Q: The target is an ATPase, or possibly one domain of it: MTERTTVSVDQFLAHPPAKVWRALTDSDLLARWLMPNDFRPVPGHRFTFRTTPRPGQGFDGVVHCEVLELDEPRRLRWAWRGGRLDTVVSWSLVPEGRGTRLFLEHAGFDPDDPVQRRTFTLLDGGWRSHVWSRLEQALAALA

The starting design is a 65-residue minibinder: SEELEKAAEFVREQFKVIYKNPLSFGAYLILAALIELYVEAKAVGNEKIAEQVKEEIKEVIKENQ

The predicted pose of the binder on its target:
Amino acid sequence: MTERTTVSVDQFLAHPPAKVWRALTDSDLLARWLMPNDFRPVPGHRFTFRTTPRPGQGFDGVVHCEVLELDEPRRLRWAWRGGRLDTVVSWSLVPEGRGTRLFLEHAGFDPDDPVQRRTFTLLDGGWRSHVWSRLEQALAALA
Amino acid sequence: SEELEKAAEFVREQFKVIYKNPLSFGAYLILAALIELYVEAKAVGNEKIAEQVKEEIKEVIKENQ
Repeated sequence: MTERTTVSVDQFLAHPPAKVWRALTDSDLLARWLMPNDFRPVPGHRFTFRTTPRPGQGFDGVVHCEVLELDEPRRLRWAWRGGRLDTVVSWSLVPEGRGTRLFLEHAGFDPDDPVQRRTFTLLDGGWRSHVWSRLEQALAALA
Repeated sequence: SEELEKAAEFVREQFKVIYKNPLSFGAYLILAALIELYVEAKAVGNEKIAEQVKEEIKEVIKENQ
């Protein structure tokens, strides 16, 4: 079998799909749980995620993105481009009781590129650790 | 090579530290870039740059917990 080239994570959130959708599509909310950005919920919109740059180290801290699919409140997909990555992040929301099961998929890593294999390992960890607790905190703070 | 194996071991050690003490998501992107700089420096034998980047990796982990 080939190495994994897709991150797949899902989590139940005790919040209705419309509220979860807001947390994914409001730029200020998205910045609270993921990263600073200029996202707009418009198909084809190009935007960036930015983290703290470290000048002098050659890293600019920017991920270049594009809205590929937006089907409120069920599905949101972004292109995710930076360094050697040319990948896609996909979000799917499924009602579950009065809450939501939120699925994340980050796909398109090249398993033949050692750089992308290491990046995959880091981002797989990142998508599995802090993101979900911060998302829950943002949802809980939202009326 | 032996230098590349030592670089891989350092990277694995950092992954263990990160697992124990998760970071902000942006820190994972910074670390991905720094790790590649470290590996490249070790591969070309630039020990001065490798040591600088190694210390920066440790600092980023410490600052973003």

How does it sit on the target?

A: All structures and binding effects discussed here are computed, not measured. The binder's second helix supplies most of the interface. Its Phe25, Tyr28 and Leu29 lie against a largely nonpolar target surface that includes Met35, Trp80, Leu122 and Gly126, while its Glu36 pairs with target Arg118. Phe15 on the binder's first helix and Pro22 in the following loop add contacts, and its third helix brings Glu56 and Glu63 to target Arg54.

Q: Is binding lost with Glu36→Met in the binder?

A: Yes, predicted binding declines sharply. Glutamate rests against target Val115 and forms a salt bridge with Arg118. Methionine is uncharged, so losing that pairing is a plausible cause, but the variant cannot be placed reliably enough to describe its contacts.

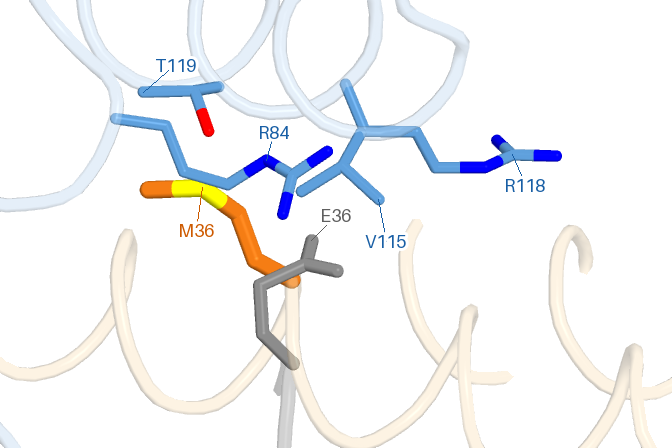
Glu36→Met, with the old side chain in gray, the new one in orange, and target Arg84, Val115, Arg118 and Thr119 in blue. In every panel, a dashed line is a polar contact in that particular model; a bond that most other predictions lack is treated as absent in the text.

Q: If we introduce Phe25→His, should we expect the binder to improve?

A: No, expect a large decline. Phenylalanine sits in a pocket formed by target Leu34, Met35, Trp80, Gly126, Trp127 and Val131. The variant's position on the target is uncertain, but a smaller, polar ring probably suits such greasy surroundings poorly.

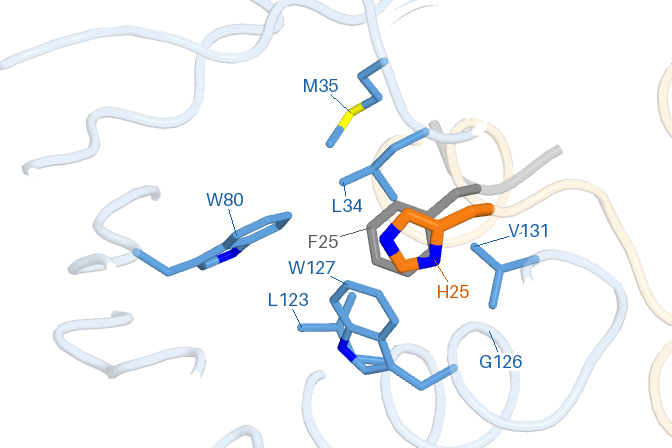
Phe25→His among target residues including Leu34, Met35, Trp80 and Trp127.

Q: Which direction does binding move with Glu56→Trp?

A: Downward, by prediction. This third-helix glutamate lies against target Arg54 and forms a salt bridge with it, whereas tryptophan only grazes target Gln57. The bulky ring seems to give up a charge pair for little in return.

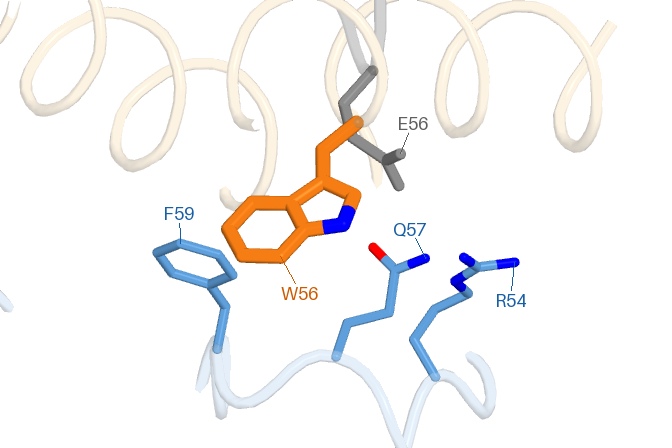
Glu56→Trp with target Arg54, Gln57 and Phe59.

Q: Is the Leu23→Ile variant likely to gain or lose affinity?

A: It is predicted to gain affinity, and becomes the best design so far. In the binder's loop, leucine brushes target His130, and isoleucine brushes both Ser129 and His130. Such light contacts explain little, though branching nearer the backbone may steady the loop.

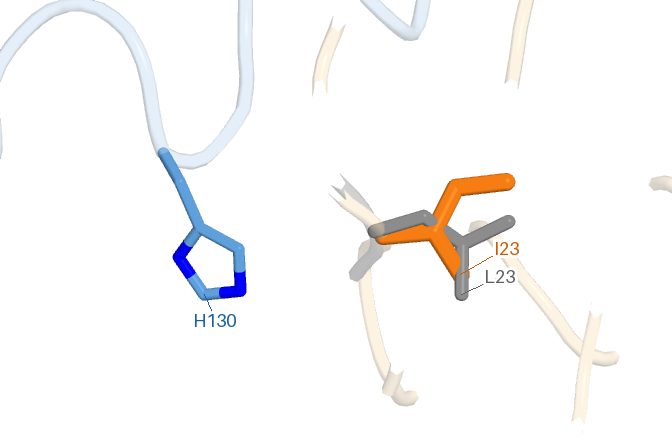
Leu23→Ile beside target His130.

Q: With Ile23 carried forward, does Pro22→Tyr improve, impair or maintain binding?

A: It is expected to impair binding severely. The loop proline nestles against target Ser129 and His130, and tyrosine keeps only His130. Binder Ile18 and Tyr19 gain contacts with target Leu122 and Gly125 respectively, but these apparently cannot compensate. Proline's rigid ring may hold the loop in a shape that fits.

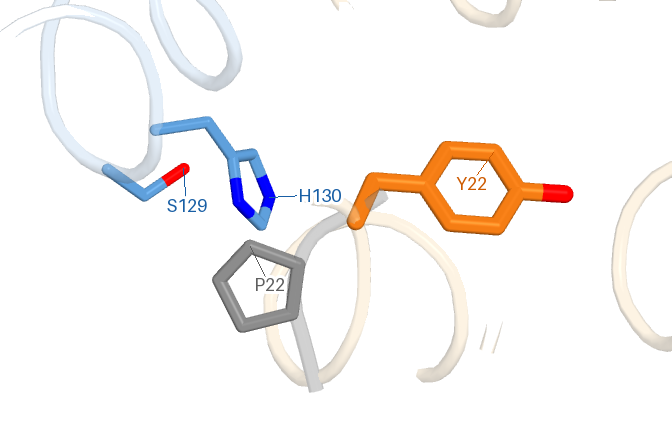
Pro22→Tyr with target Ser129 and His130.

Q: Does Ile18→Leu cost any binding?

A: No, predicted binding improves, and Leu18 joins Ile23 in the best design so far. Either side chain at this first-helix position only skims target Leu122, so the contacts do not explain the gain. Leucine's greater preference for helices may contribute.

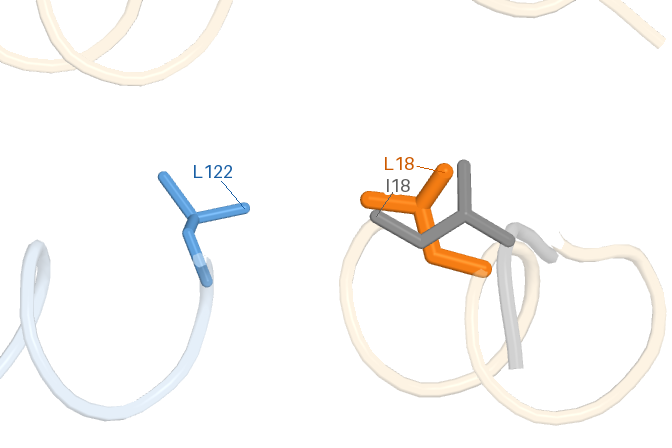
Ile18→Leu beside target Leu122.

Q: Should we expect an improvement from Tyr28→Phe?

A: No, expect a steep decline. Tyrosine lies over target Leu122, Gly125 and Gly126, while phenylalanine meets Leu122, Leu123, Gly126 and His130. Contacts also shift elsewhere: binder Tyr19 and Gly26 gain some, and binder Phe15, Pro22 and Leu29 lose some. Only a hydroxyl is removed, so that group may help set how the ring, and the binder with it, is seated.

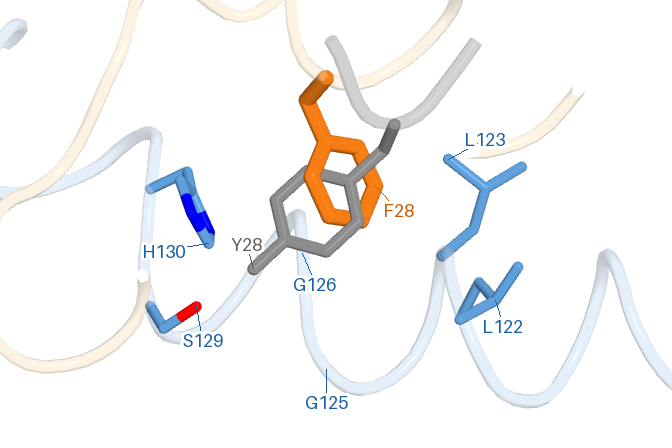
Tyr28→Phe with target residues including Leu122, Gly125, Gly126 and His130.

Q: Which way does binding go with Ile35→Leu?

A: Far downward in the prediction. Isoleucine, on the second helix, presses against target Leu122. Leucine loses that contact and only just reaches target Arg118. The two are the same size, so side-chain shape appears to matter here.

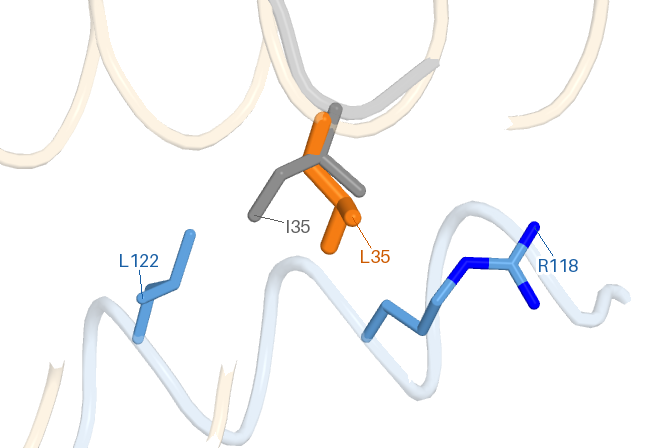
Ile35→Leu with target Arg118 and Leu122.

Q: Would Val11→Ile be likely to gain or lose affinity?

A: A gain is predicted, so Ile11 is kept alongside Leu18 and Ile23. Valine, on the first helix, hardly reaches target Arg118, whereas isoleucine settles against it. The extra carbon probably closes a gap to the hydrocarbon part of the arginine.

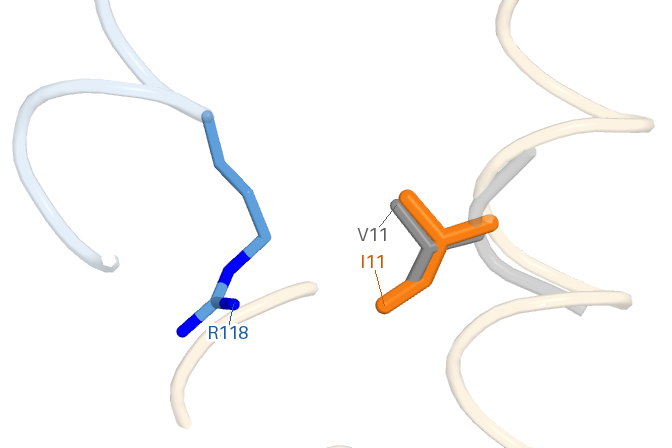
Val11→Ile beside target Arg118.

Q: Estimate whether Tyr28→Lys improves, impairs or maintains binding.

A: It greatly impairs modelled binding. Of tyrosine's contacts with target Leu122, Gly125 and Gly126, lysine retains only Gly126, and binder Ile30 parts from target Gln57. Glycines leave a flat patch on a helix, which a ring probably covers better than a flexible, charged chain.

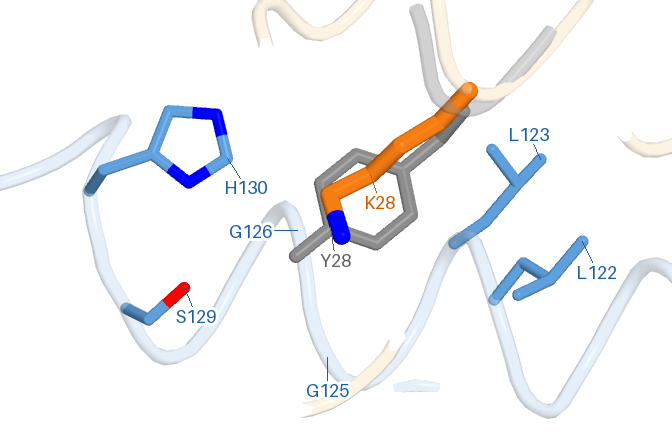
Tyr28→Lys with target residues including Leu122, Gly125 and Gly126.

Q: Is binding lost with Ile23→His?

A: Yes, a large loss is predicted. Isoleucine touches target Ser129 and His130 lightly, while histidine leans more firmly on His130. The binder shifts, gaining contacts with target Val63, Gly83 and Arg84, but its Phe15, Phe25 and Leu29 lose target Thr121, Val131 and Phe59 respectively. A closer fit at the loop may come at the expense of the core.

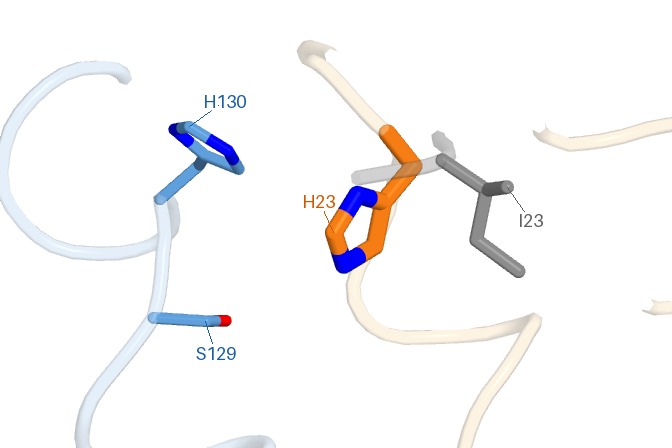
Ile23→His near target Ser129 and His130, with the old binder laid onto the new pose.

Q: If we introduce Leu29→Phe, should the binder improve?

A: No, expect much weaker binding. Leucine, on the second helix, fits among target Met35, Phe59, Trp80 and Leu123. Phenylalanine keeps only Phe59 of these and adds Val63, while binder Ile30 and Glu56 lose contacts too. The ring is probably too bulky for the space leucine fills.

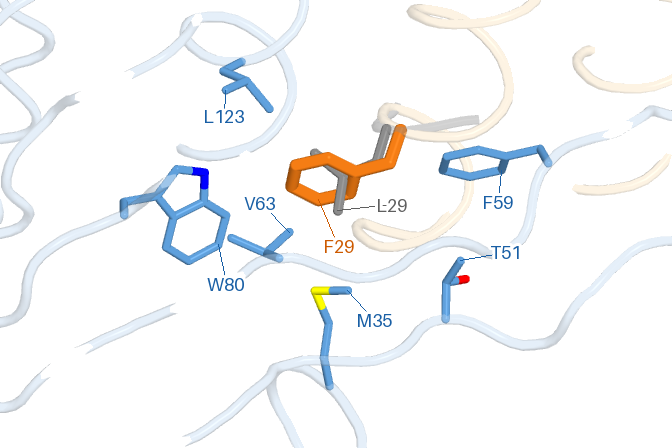
Leu29→Phe among target residues including Met35, Phe59, Val63 and Trp80.

Q: In which direction does Glu36→Leu move binding?

A: Sharply downward, as computed. Leucine lies against target Arg118 and Leu122 but gives up the Val115 contact and the salt bridge. Binder Tyr28 gains hydrogen bonds to the target backbone, while binder Phe25 and Leu29 lose target Leu123. As with methionine, a nonpolar side chain seems a poor substitute for the charge.

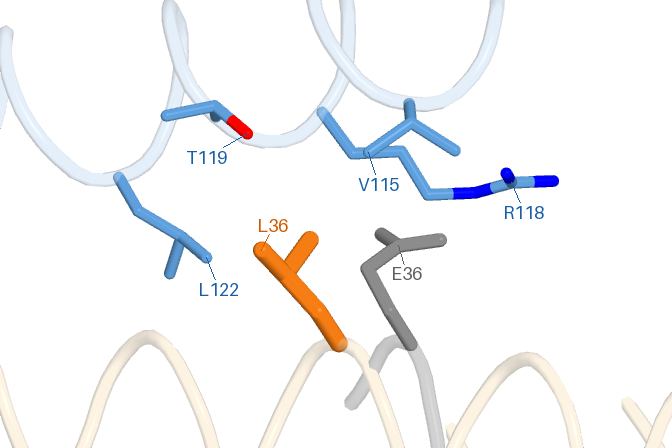
Glu36→Leu with target Val115, Arg118, Thr119 and Leu122.

Q: Assess whether Phe25→Leu is likely to gain or lose affinity.

A: It is predicted to lose affinity. Leucine still reaches target Leu34, Met35, Gly126 and Trp127, but no longer Trp80, Leu123 or Val131. The setback is milder than with histidine, suggesting that the pocket rewards both nonpolar character and enough size to fill it.

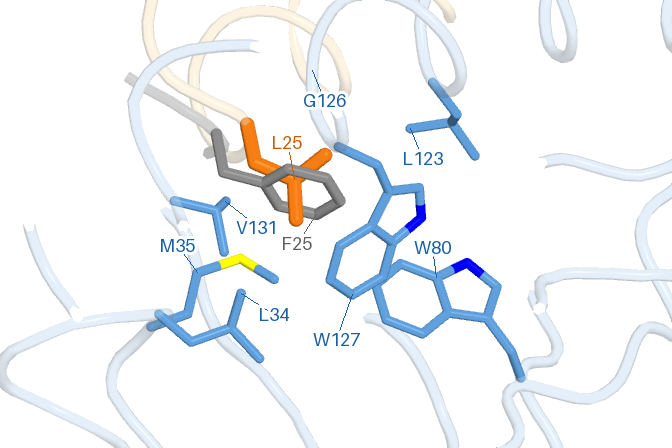
Phe25→Leu among target residues including Trp80, Leu123, Trp127 and Val131.

Q: Would Leu31→Ala improve, impair or maintain binding?

A: It is expected to impair binding heavily. Leucine only grazes target Leu122, and alanine makes no lasting contact, which hardly explains so large an effect. Binder Tyr28 gains contacts while binder Phe15 and Glu56 lose some, so this second-helix leucine may help support the binder's own shape.

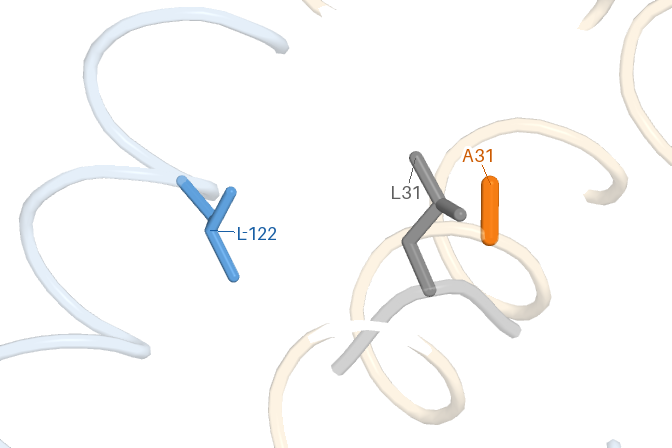
Leu31→Ala with target Leu122.

Q: Is any binding lost with Ile23→Val?

A: No, predicted binding is about the same, and the best design so far keeps Ile23. Valine makes the same light contacts with target Ser129 and His130, and binder Leu37 picks up target Gln57. Valine and isoleucine both branch next to the backbone, unlike leucine and histidine, which may be what suits this loop.

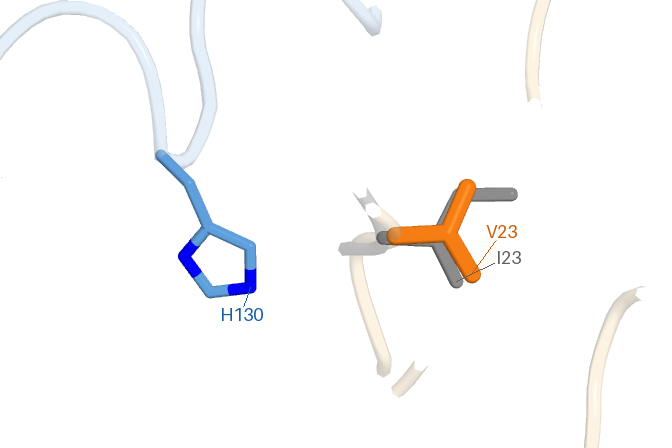
Ile23→Val beside target His130.

Q: Should we expect Glu36→Ser to improve the binder?

A: No, expect a large drop. Serine keeps the contact with target Val115 but cannot form the salt bridge to Arg118. New contacts from binder Ala32 and Val39 to target Thr119 and Arg118 do not make up for it. Polar and nonpolar replacements alike fare badly, which points to the negative charge.

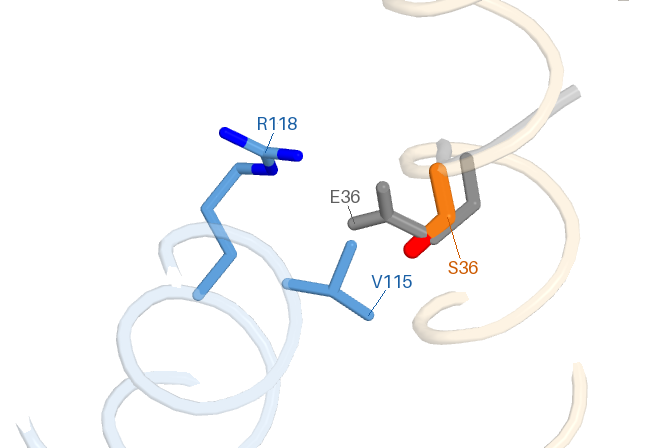
Glu36→Ser with target Val115 and Arg118.

Q: Which design is best overall?

A: The one combining Val11→Ile, Ile18→Leu and Leu23→Ile. It is predicted to bind far better than the start, and its interface is modelled with confidence. Its sequence is: SEELEKAAEFIREQFKVLYKNPISFGAYLILAALIELYVEAKAVGNEKIAEQVKEEIKEVIKENQ

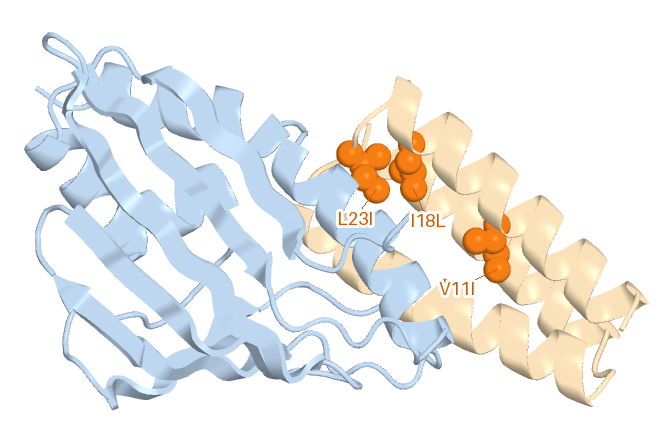
The final complex, with the target in pale blue, the binder in pale orange, and binder Ile11, Leu18 and Ile23 as orange spheres.

Q: What does this target want from a binder?

A: The predictions favor a closely fitted, largely nonpolar second helix. That means Phe25 filling the pocket by target Trp80 and Trp127, Tyr28 with its hydroxyl over target Gly125 and Gly126, Leu29 between target Met35 and Phe59, and Ile35 against target Leu122. They also favor acidic partners for the flanking arginines: binder Glu36 for target Arg118, and binder Glu56 for target Arg54. Binder Phe15, Ile30, Glu59 and Glu63 make contacts too, though no variant tests them.

At the binder's edges, the predictions favor isoleucine at 11, leucine at 18, proline at 22, and isoleucine or valine at 23. All the predicted gains come from conservative changes at positions with only light contact. The predictions disfavor removing the charge at 36 or 56, a smaller or polar side chain at 25, replacing Tyr28, trimming Leu31, reshaping Ile35, and aromatic rings at 22, 23 or 29.